Side-chain replacements in a nanobody designed against glutamate--tRNA ligase

The target was glutamate--tRNA ligase from Alphaproteobacteria.

Target sequence: MTPVIEDAAFAAAALELLPETIDADAWSAWTSAVKDKTGAKGKGLFMPLRLILTGQAHGPDMAAMIPLIGRERMIQRLKGETA

Starting nanobody, numbered sequentially like the target: QVQLQESGGGLVQAGGSLRLSCAGSGRMSSIDVMAWFRQAPGKEREFVSSITRSNGKTVYRDSVKGRFTIARDNAANAVYLQMNSLKPEDTAVYYCAALDYRTIEVYWGQGTQVTVSS

Predicted structure:
């Protein structure tokens, strides 16, 4: 499944800010950091990340999913690589 | 379809231990992520722990770290939750969940009751 990246600069910023550990709190910490860096908020913040990480506009909460995807696969998808 | 069946719940005194099991069946080939959630009466379901079946990584909520251990048995399509040093606040119905990595669909078991008495 190919990542959906509409804004390469946004994906690069999100990649730089990715937490070292994708644990139960990782989604909250990561999205807060991305918001602070990029100024994106609301759907302009969360939807691009969901599309990158799942290829879908809708689905379960990202916080429940990303600990299971794993950091290495998240990095690849943020770079636009199918993982 | 994926079916999940939890077992191992029960009544235990505070400080005690229980081991939960979740057996998966059906189309498990797309299931990489399995997790435990719990729901206490009047509360929302909450994430407890997860394990990635392909690489063995686990995630724990802070309140269970050091007390709970999630484990997998890939040959059996199963995951386990060893719960030690149980507290009354751990009382809940515990649900097994599985994430389909192709559709991002999450499958749920029926739940198993854990009751911790003081």
């Amino acid at each position: 499944m190919t990542p959906v990246i509409e804004d390469a600069a946004f994906a690069a910023a999100a990649l730089e800010l990715l937490p070292e550990t994708i644990d139960a709190d990782a989604w909250s910490a990561w999205t807060s950091a991305v918001k602070d860096k990029t100024g994106a908020k609301g759907k302009g913040l969360f939807m691009p990340l969901r599309l990158i990480l799942t290829g879908q506009a809708h689905g379960p909460d990202m916080a429940a999913m990303i600990p299971l995807i794993g950091r290495e696969r998240m990095i690849q998808r943020l770079k636009g690589e199918t993982a | 379809q994926v079916q999940l069946q939890e077992s191992g719940g029960g009544l235990v005194q505070a400080g005690g231990s229980l081991r939960l099991s979740c057996a998966g069946s059906g189309r498990m080939s797309s299931i990489d992520v399995m997790a435990w959630f719990r729901q206490a009466p009047g509360k929302e379901r909450e994430f407890v722990s997860s394990i990635t079946r392909s690489n063995g990584k686990t995630v724990y909520r802070d309140s269970v770290k050091g007390r709970f251990t999630i484990a997998r048995d890939n040959a059996a399509n199963a995951v386990y939750l060893q719960m030690n040093s149980l507290k009354p606040e751990d009382t809940a119905v515990y649900y097994c969940a599985a994430l389909d990595y192709r559709t991002i669909e999450v499958y749920w078991g029926q739940g198993t009751q854990v009751t911790v008495s003081s």

All structures and changes in binding were computed, and none was checked by measurement.

The first variant combined M34->I in the nanobody's CDR1, T52->L in CDR2 and L99->F in CDR3, and it underperformed the starting design in silico. Neither molecule could be placed reliably on the target, so contacts offered no explanation. The starting design remained the baseline, the best design so far.

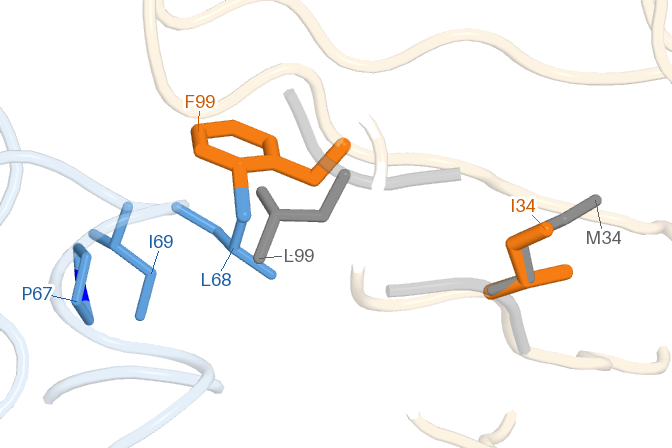
L99->F and M34->I are shown near target P67, L68 and I69, with the old binder laid onto the new pose (old side chains gray, new ones orange, target residues blue). Here and below, any dashes link polar atoms that lie close in one sampled model; the discussion ignores those that don't recur across predictions.

The CDR2 replacement V59->P left predicted binding about the same. The binding mode was uncertain with either residue, and valine was retained.

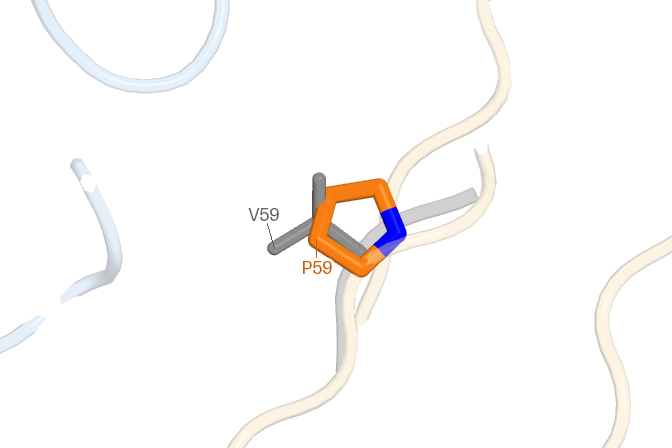
V59->P is shown, with no target residue near enough to draw.

With Y101->L in CDR3, predicted affinity was essentially unchanged. Exchanging the aromatic ring for a smaller aliphatic side chain did not produce a well-defined complex, and the baseline stood.

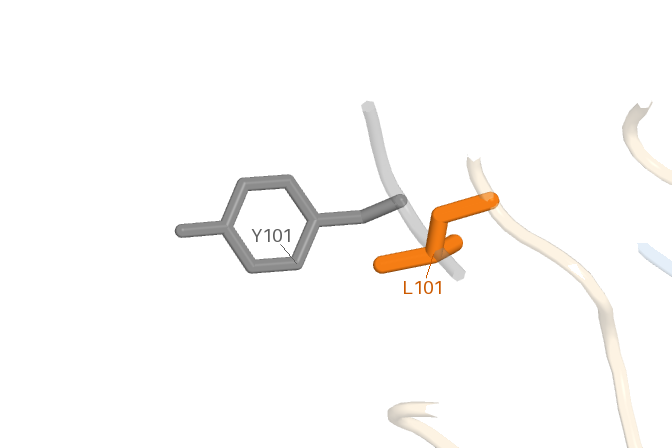
Y101->L is shown, with no target residue in drawing range.

A variant carrying T52->E, L99->A and Y101->L far outperformed the baseline in silico, and all three replacements were carried forward. The nanobody now adopted a defined pose. Its E52 formed a salt bridge with target R73, A99 lay against target L68, and L101 packed against target L68, I69 and R73, all helical residues. The acid complemented the arginine's charge, while the two aliphatic side chains suited the neighboring hydrophobic surface. Because Y101->L had made no difference alone, the gain presumably required at least one of the other replacements, possibly acting together with the leucine.

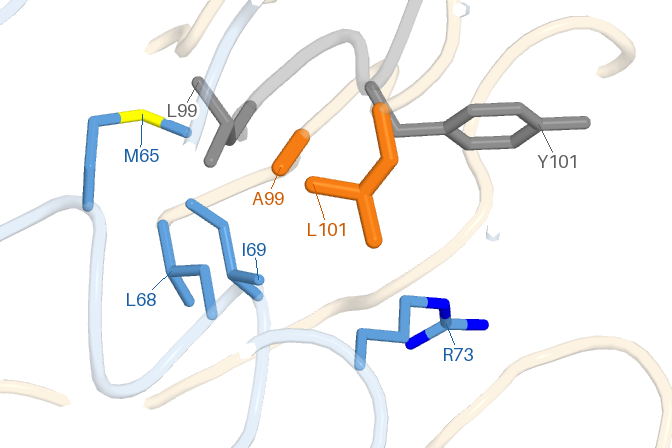
Y101->L and L99->A are shown with target M65, L68, I69 and R73.

L101->I sharply decreased predicted affinity and was not kept. Leucine had contacted target L68, I69 and R73, whereas the isoleucine variant had no dependable pose. The two residues share size and hydrophobicity, which suggested that shape mattered here: isoleucine branches closer to the backbone and may have fitted the surface less well.

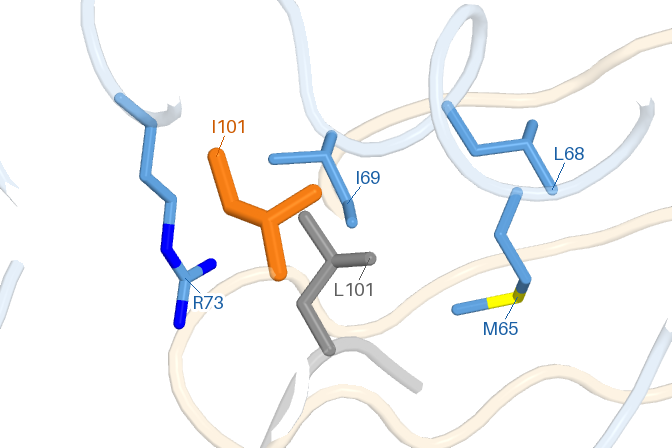
L101->I is shown with target M65, L68, I69 and R73.

After I104->M in CDR3, predicted binding was stronger, and this variant became the baseline. Isoleucine had touched target T54, Q56 and M65. Methionine kept T54 and M65, gave up Q56 and reached I69, while binder R102 gained a backbone-to-backbone hydrogen bond with target M1. The longer, more flexible side chain probably extended further into the hydrophobic patch, although the new hydrogen bond may also have contributed.

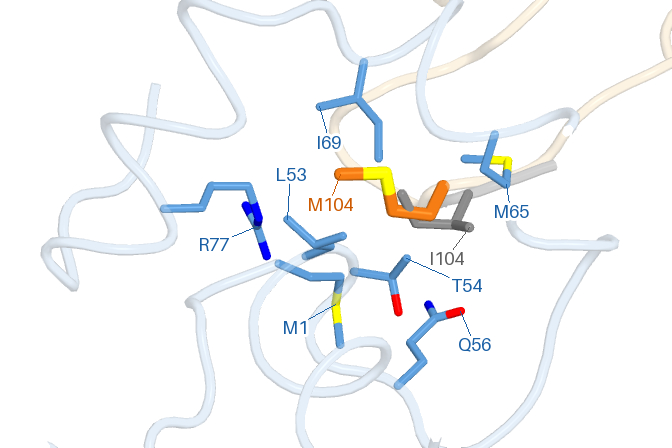
I104->M is shown with target M1, L53, T54, Q56, M65, I69 and R77.

The L101->P variant underperformed by a wide margin in silico and was discarded. The leucine's packing against target L68, I69 and R73 gave way to an unresolved binding mode. Proline has less reach and constrains the backbone, and either property could have disturbed CDR3.

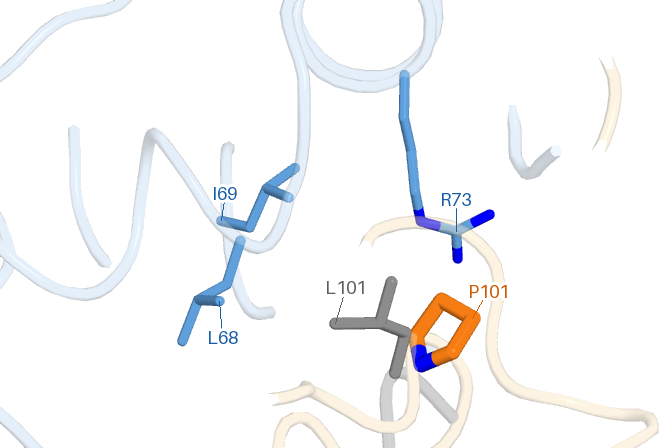
L101->P is shown beside target L68, I69 and R73.

M104->G made predicted binding much weaker, so methionine stayed. The replacement removed the side chain that had rested on target T54, M65 and I69, and the nanobody could no longer be positioned with confidence. Lost hydrophobic packing was a likely cause, perhaps compounded by a more flexible loop.

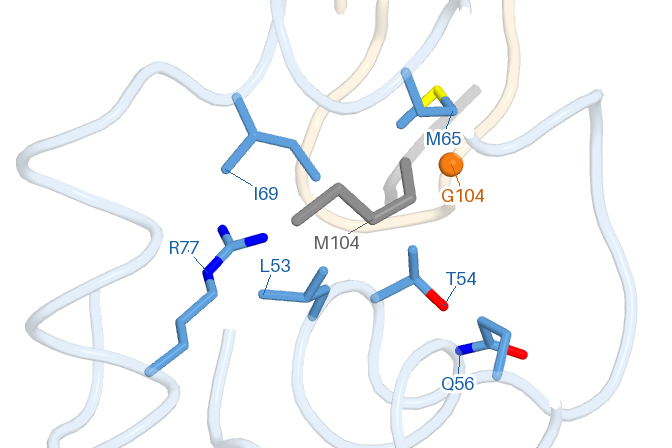
M104->G is shown with target L53, T54, Q56, M65, I69 and R77.

T103->S in CDR3 performed on a par with the baseline in silico and was not adopted. Both residues made a backbone hydrogen bond to target Q56, so the threonine's extra methyl group appeared to add little.

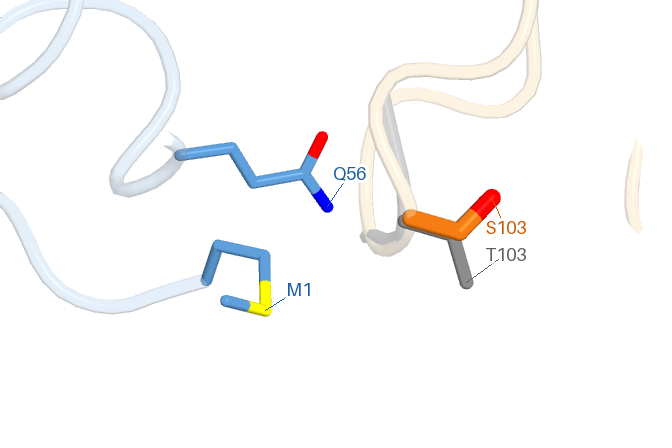
T103->S is shown with target M1 and Q56.

Further along CDR3, V106->I increased predicted affinity and was carried forward. Valine had packed against target P60, M65 and L68, and isoleucine preserved these contacts while adding target A64. Its additional carbon plausibly filled spare room on this nonpolar surface.

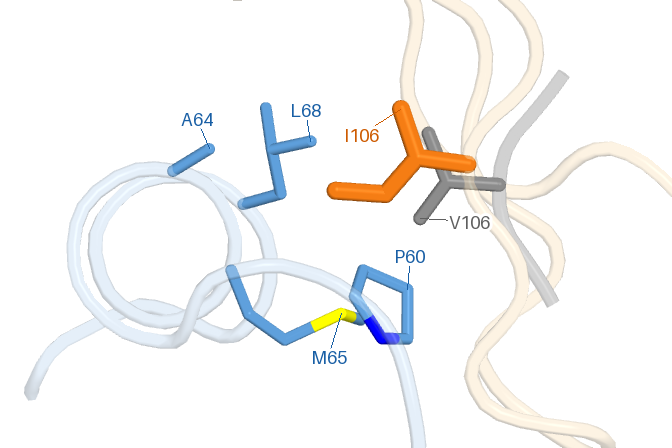
V106->I is shown with target P60, A64, M65 and L68.

R53->W in CDR2 had no appreciable effect on predicted binding, and arginine was retained. Neither side chain made a persistent contact with the target, which probably explained why so large a chemical change was tolerated.

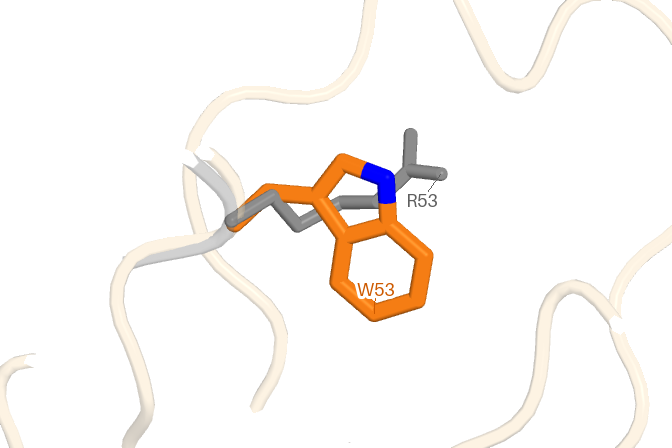
R53->W is shown, with no target residue close enough to appear.

Combining A35->F in CDR1 with L101->F and R102->M in CDR3 greatly decreased predicted affinity, and none was kept. In the baseline, binder A35 had only grazed target L68 and binder R102 had only grazed target M1, while L101 sat against target L68, I69 and R73. The variant lacked a reliable pose. A bulky ring at position 35 might have crowded the interface, but this variant alone could not assign the loss to any one replacement.

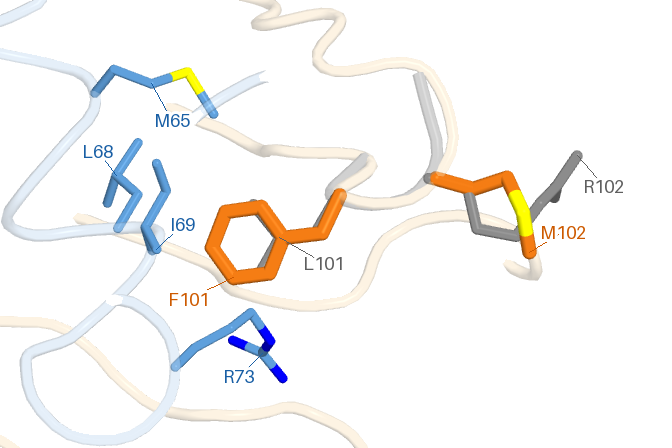
L101->F and R102->M are shown near target M65, L68, I69 and R73, with the variant laid onto the earlier design's pose.

When L101->F, M104->G and E105->H were made together, predicted binding was far weaker, and the baseline was unchanged. Beforehand, binder L101 had covered target L68, I69 and R73, M104 had contacted target T54, M65, I69 and R77, and E105 had brushed target P60. No defined complex remained afterward. Since M104->G had been highly damaging by itself, it may have been enough to account for this result.

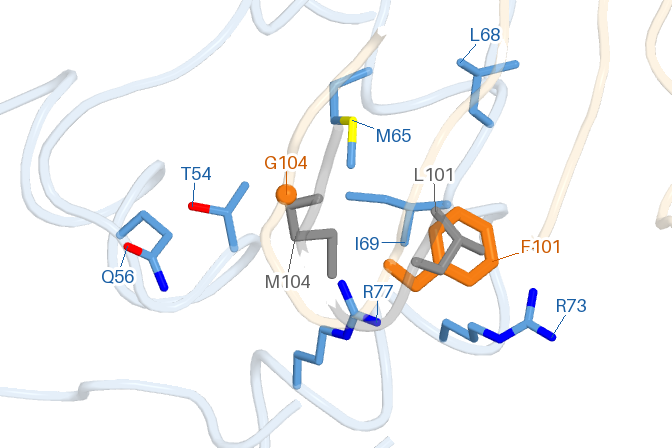
L101->F and M104->G are shown with target T54, Q56, M65, L68, I69, R73 and R77.

I106->W markedly underperformed in silico, and isoleucine was kept. It had fitted against target P60, A64, M65 and L68, whereas the tryptophan variant found no convincing placement. A site that favored isoleucine over valine apparently could not accommodate the much larger indole ring.

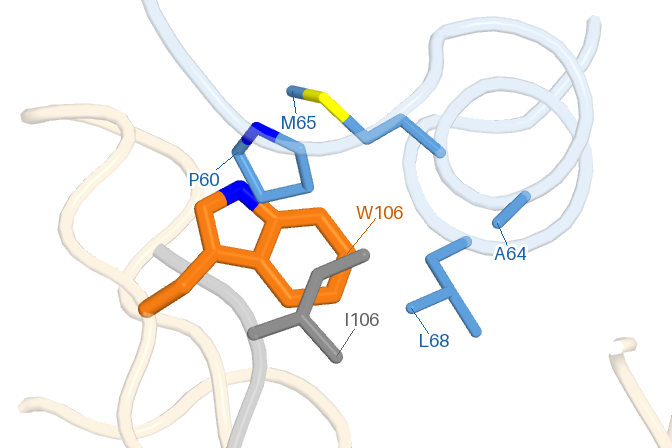
I106->W is shown beside target P60, A64, M65 and L68.

For S50->D in CDR2 together with L101->I and M104->I, predicted affinity decreased steeply, and the variant was set aside. A pose was still obtained. Binder S50 had lightly touched target P67 and L68, and D50 lay against L68, placing a charge beside a hydrophobic side chain. Binder I101 lost target L68 and I69, kept R73, and gained M65 and a backbone hydrogen bond to R77. Binder I104 kept target T54 and M65 but traded I69 and R77 for Q56 and P60. Neither position now covered target I69, which may have mattered. Isoleucine had already been less favorable at each, and the aspartate's share of the loss could not be separated.

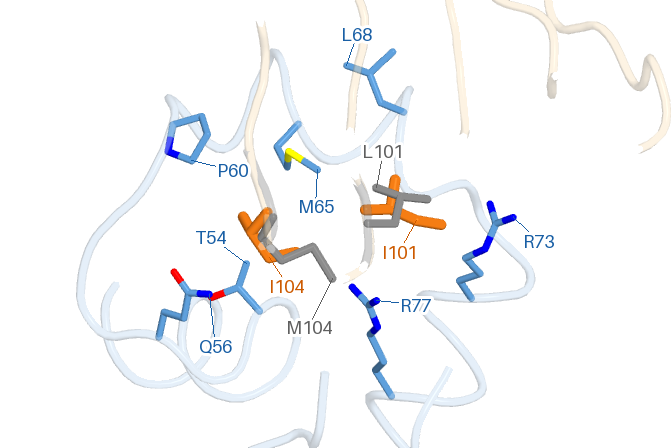
M104->I and L101->I are shown with target T54, Q56, P60, M65, L68, R73 and R77.

On its own, L101->F left predicted affinity about level, and leucine was retained. Phenylalanine contacted the same target residues, L68, I69 and R73, while binder M104 lost its contact with target I69 and gained one with target M1. Like leucine, phenylalanine is unbranched at the beta carbon, which may explain why it was tolerated where isoleucine was not. The losses in the two combinations containing L101->F therefore probably arose from the accompanying replacements or from their interplay with it.

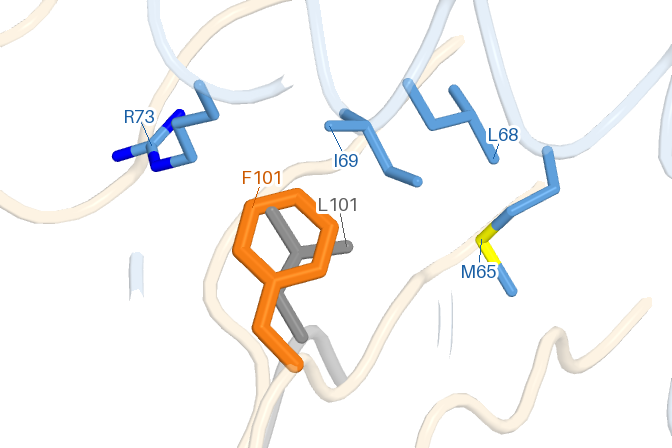
L101->F is shown with target M65, L68, I69 and R73.

The best design overall carried T52->E, L99->A, Y101->L, I104->M and V106->I. It far outperformed the starting nanobody in silico, and its interface was modelled with moderate confidence.

Final sequence: QVQLQESGGGLVQAGGSLRLSCAGSGRMSSIDVMAWFRQAPGKEREFVSSIERSNGKTVYRDSVKGRFTIARDNAANAVYLQMNSLKPEDTAVYYCAAADLRTMEIYWGQGTQVTVSS

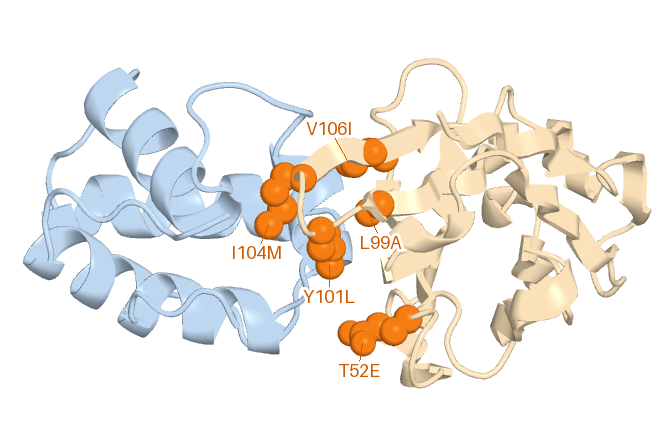
The whole final complex is shown with the target in pale blue, the binder in pale orange and the side chains that differ from the start as orange spheres.

Taken together, the predictions favored a binder whose CDR3 covered the target's hydrophobic helical patch at A64, M65, L68 and I69 with closely fitting nonpolar side chains. That meant leucine or phenylalanine at binder position 101, methionine at 104 and isoleucine at 106. Alanine at 99 and glutamate at 52 belonged to the favored combination, although neither was tested alone. Position 103 supplied a backbone hydrogen bond to target Q56 with either threonine or serine.

Several binder residues that were never varied completed the modelled interface. In the framework, F37 lay against target A64 and L68, F47 against target P67 and W108 against target A64, while K57 in CDR2 formed a salt bridge with target E72. The predictions disfavored isoleucine or proline at binder position 101, glycine at 104 and tryptophan at 106, and they cast less certain doubt on A35->F, S50->D, R102->M and E105->H, which appeared only in combinations. Hydrophobicity alone did not seem to satisfy this target, since predicted binding also depended on the length, branching and bulk of each side chain.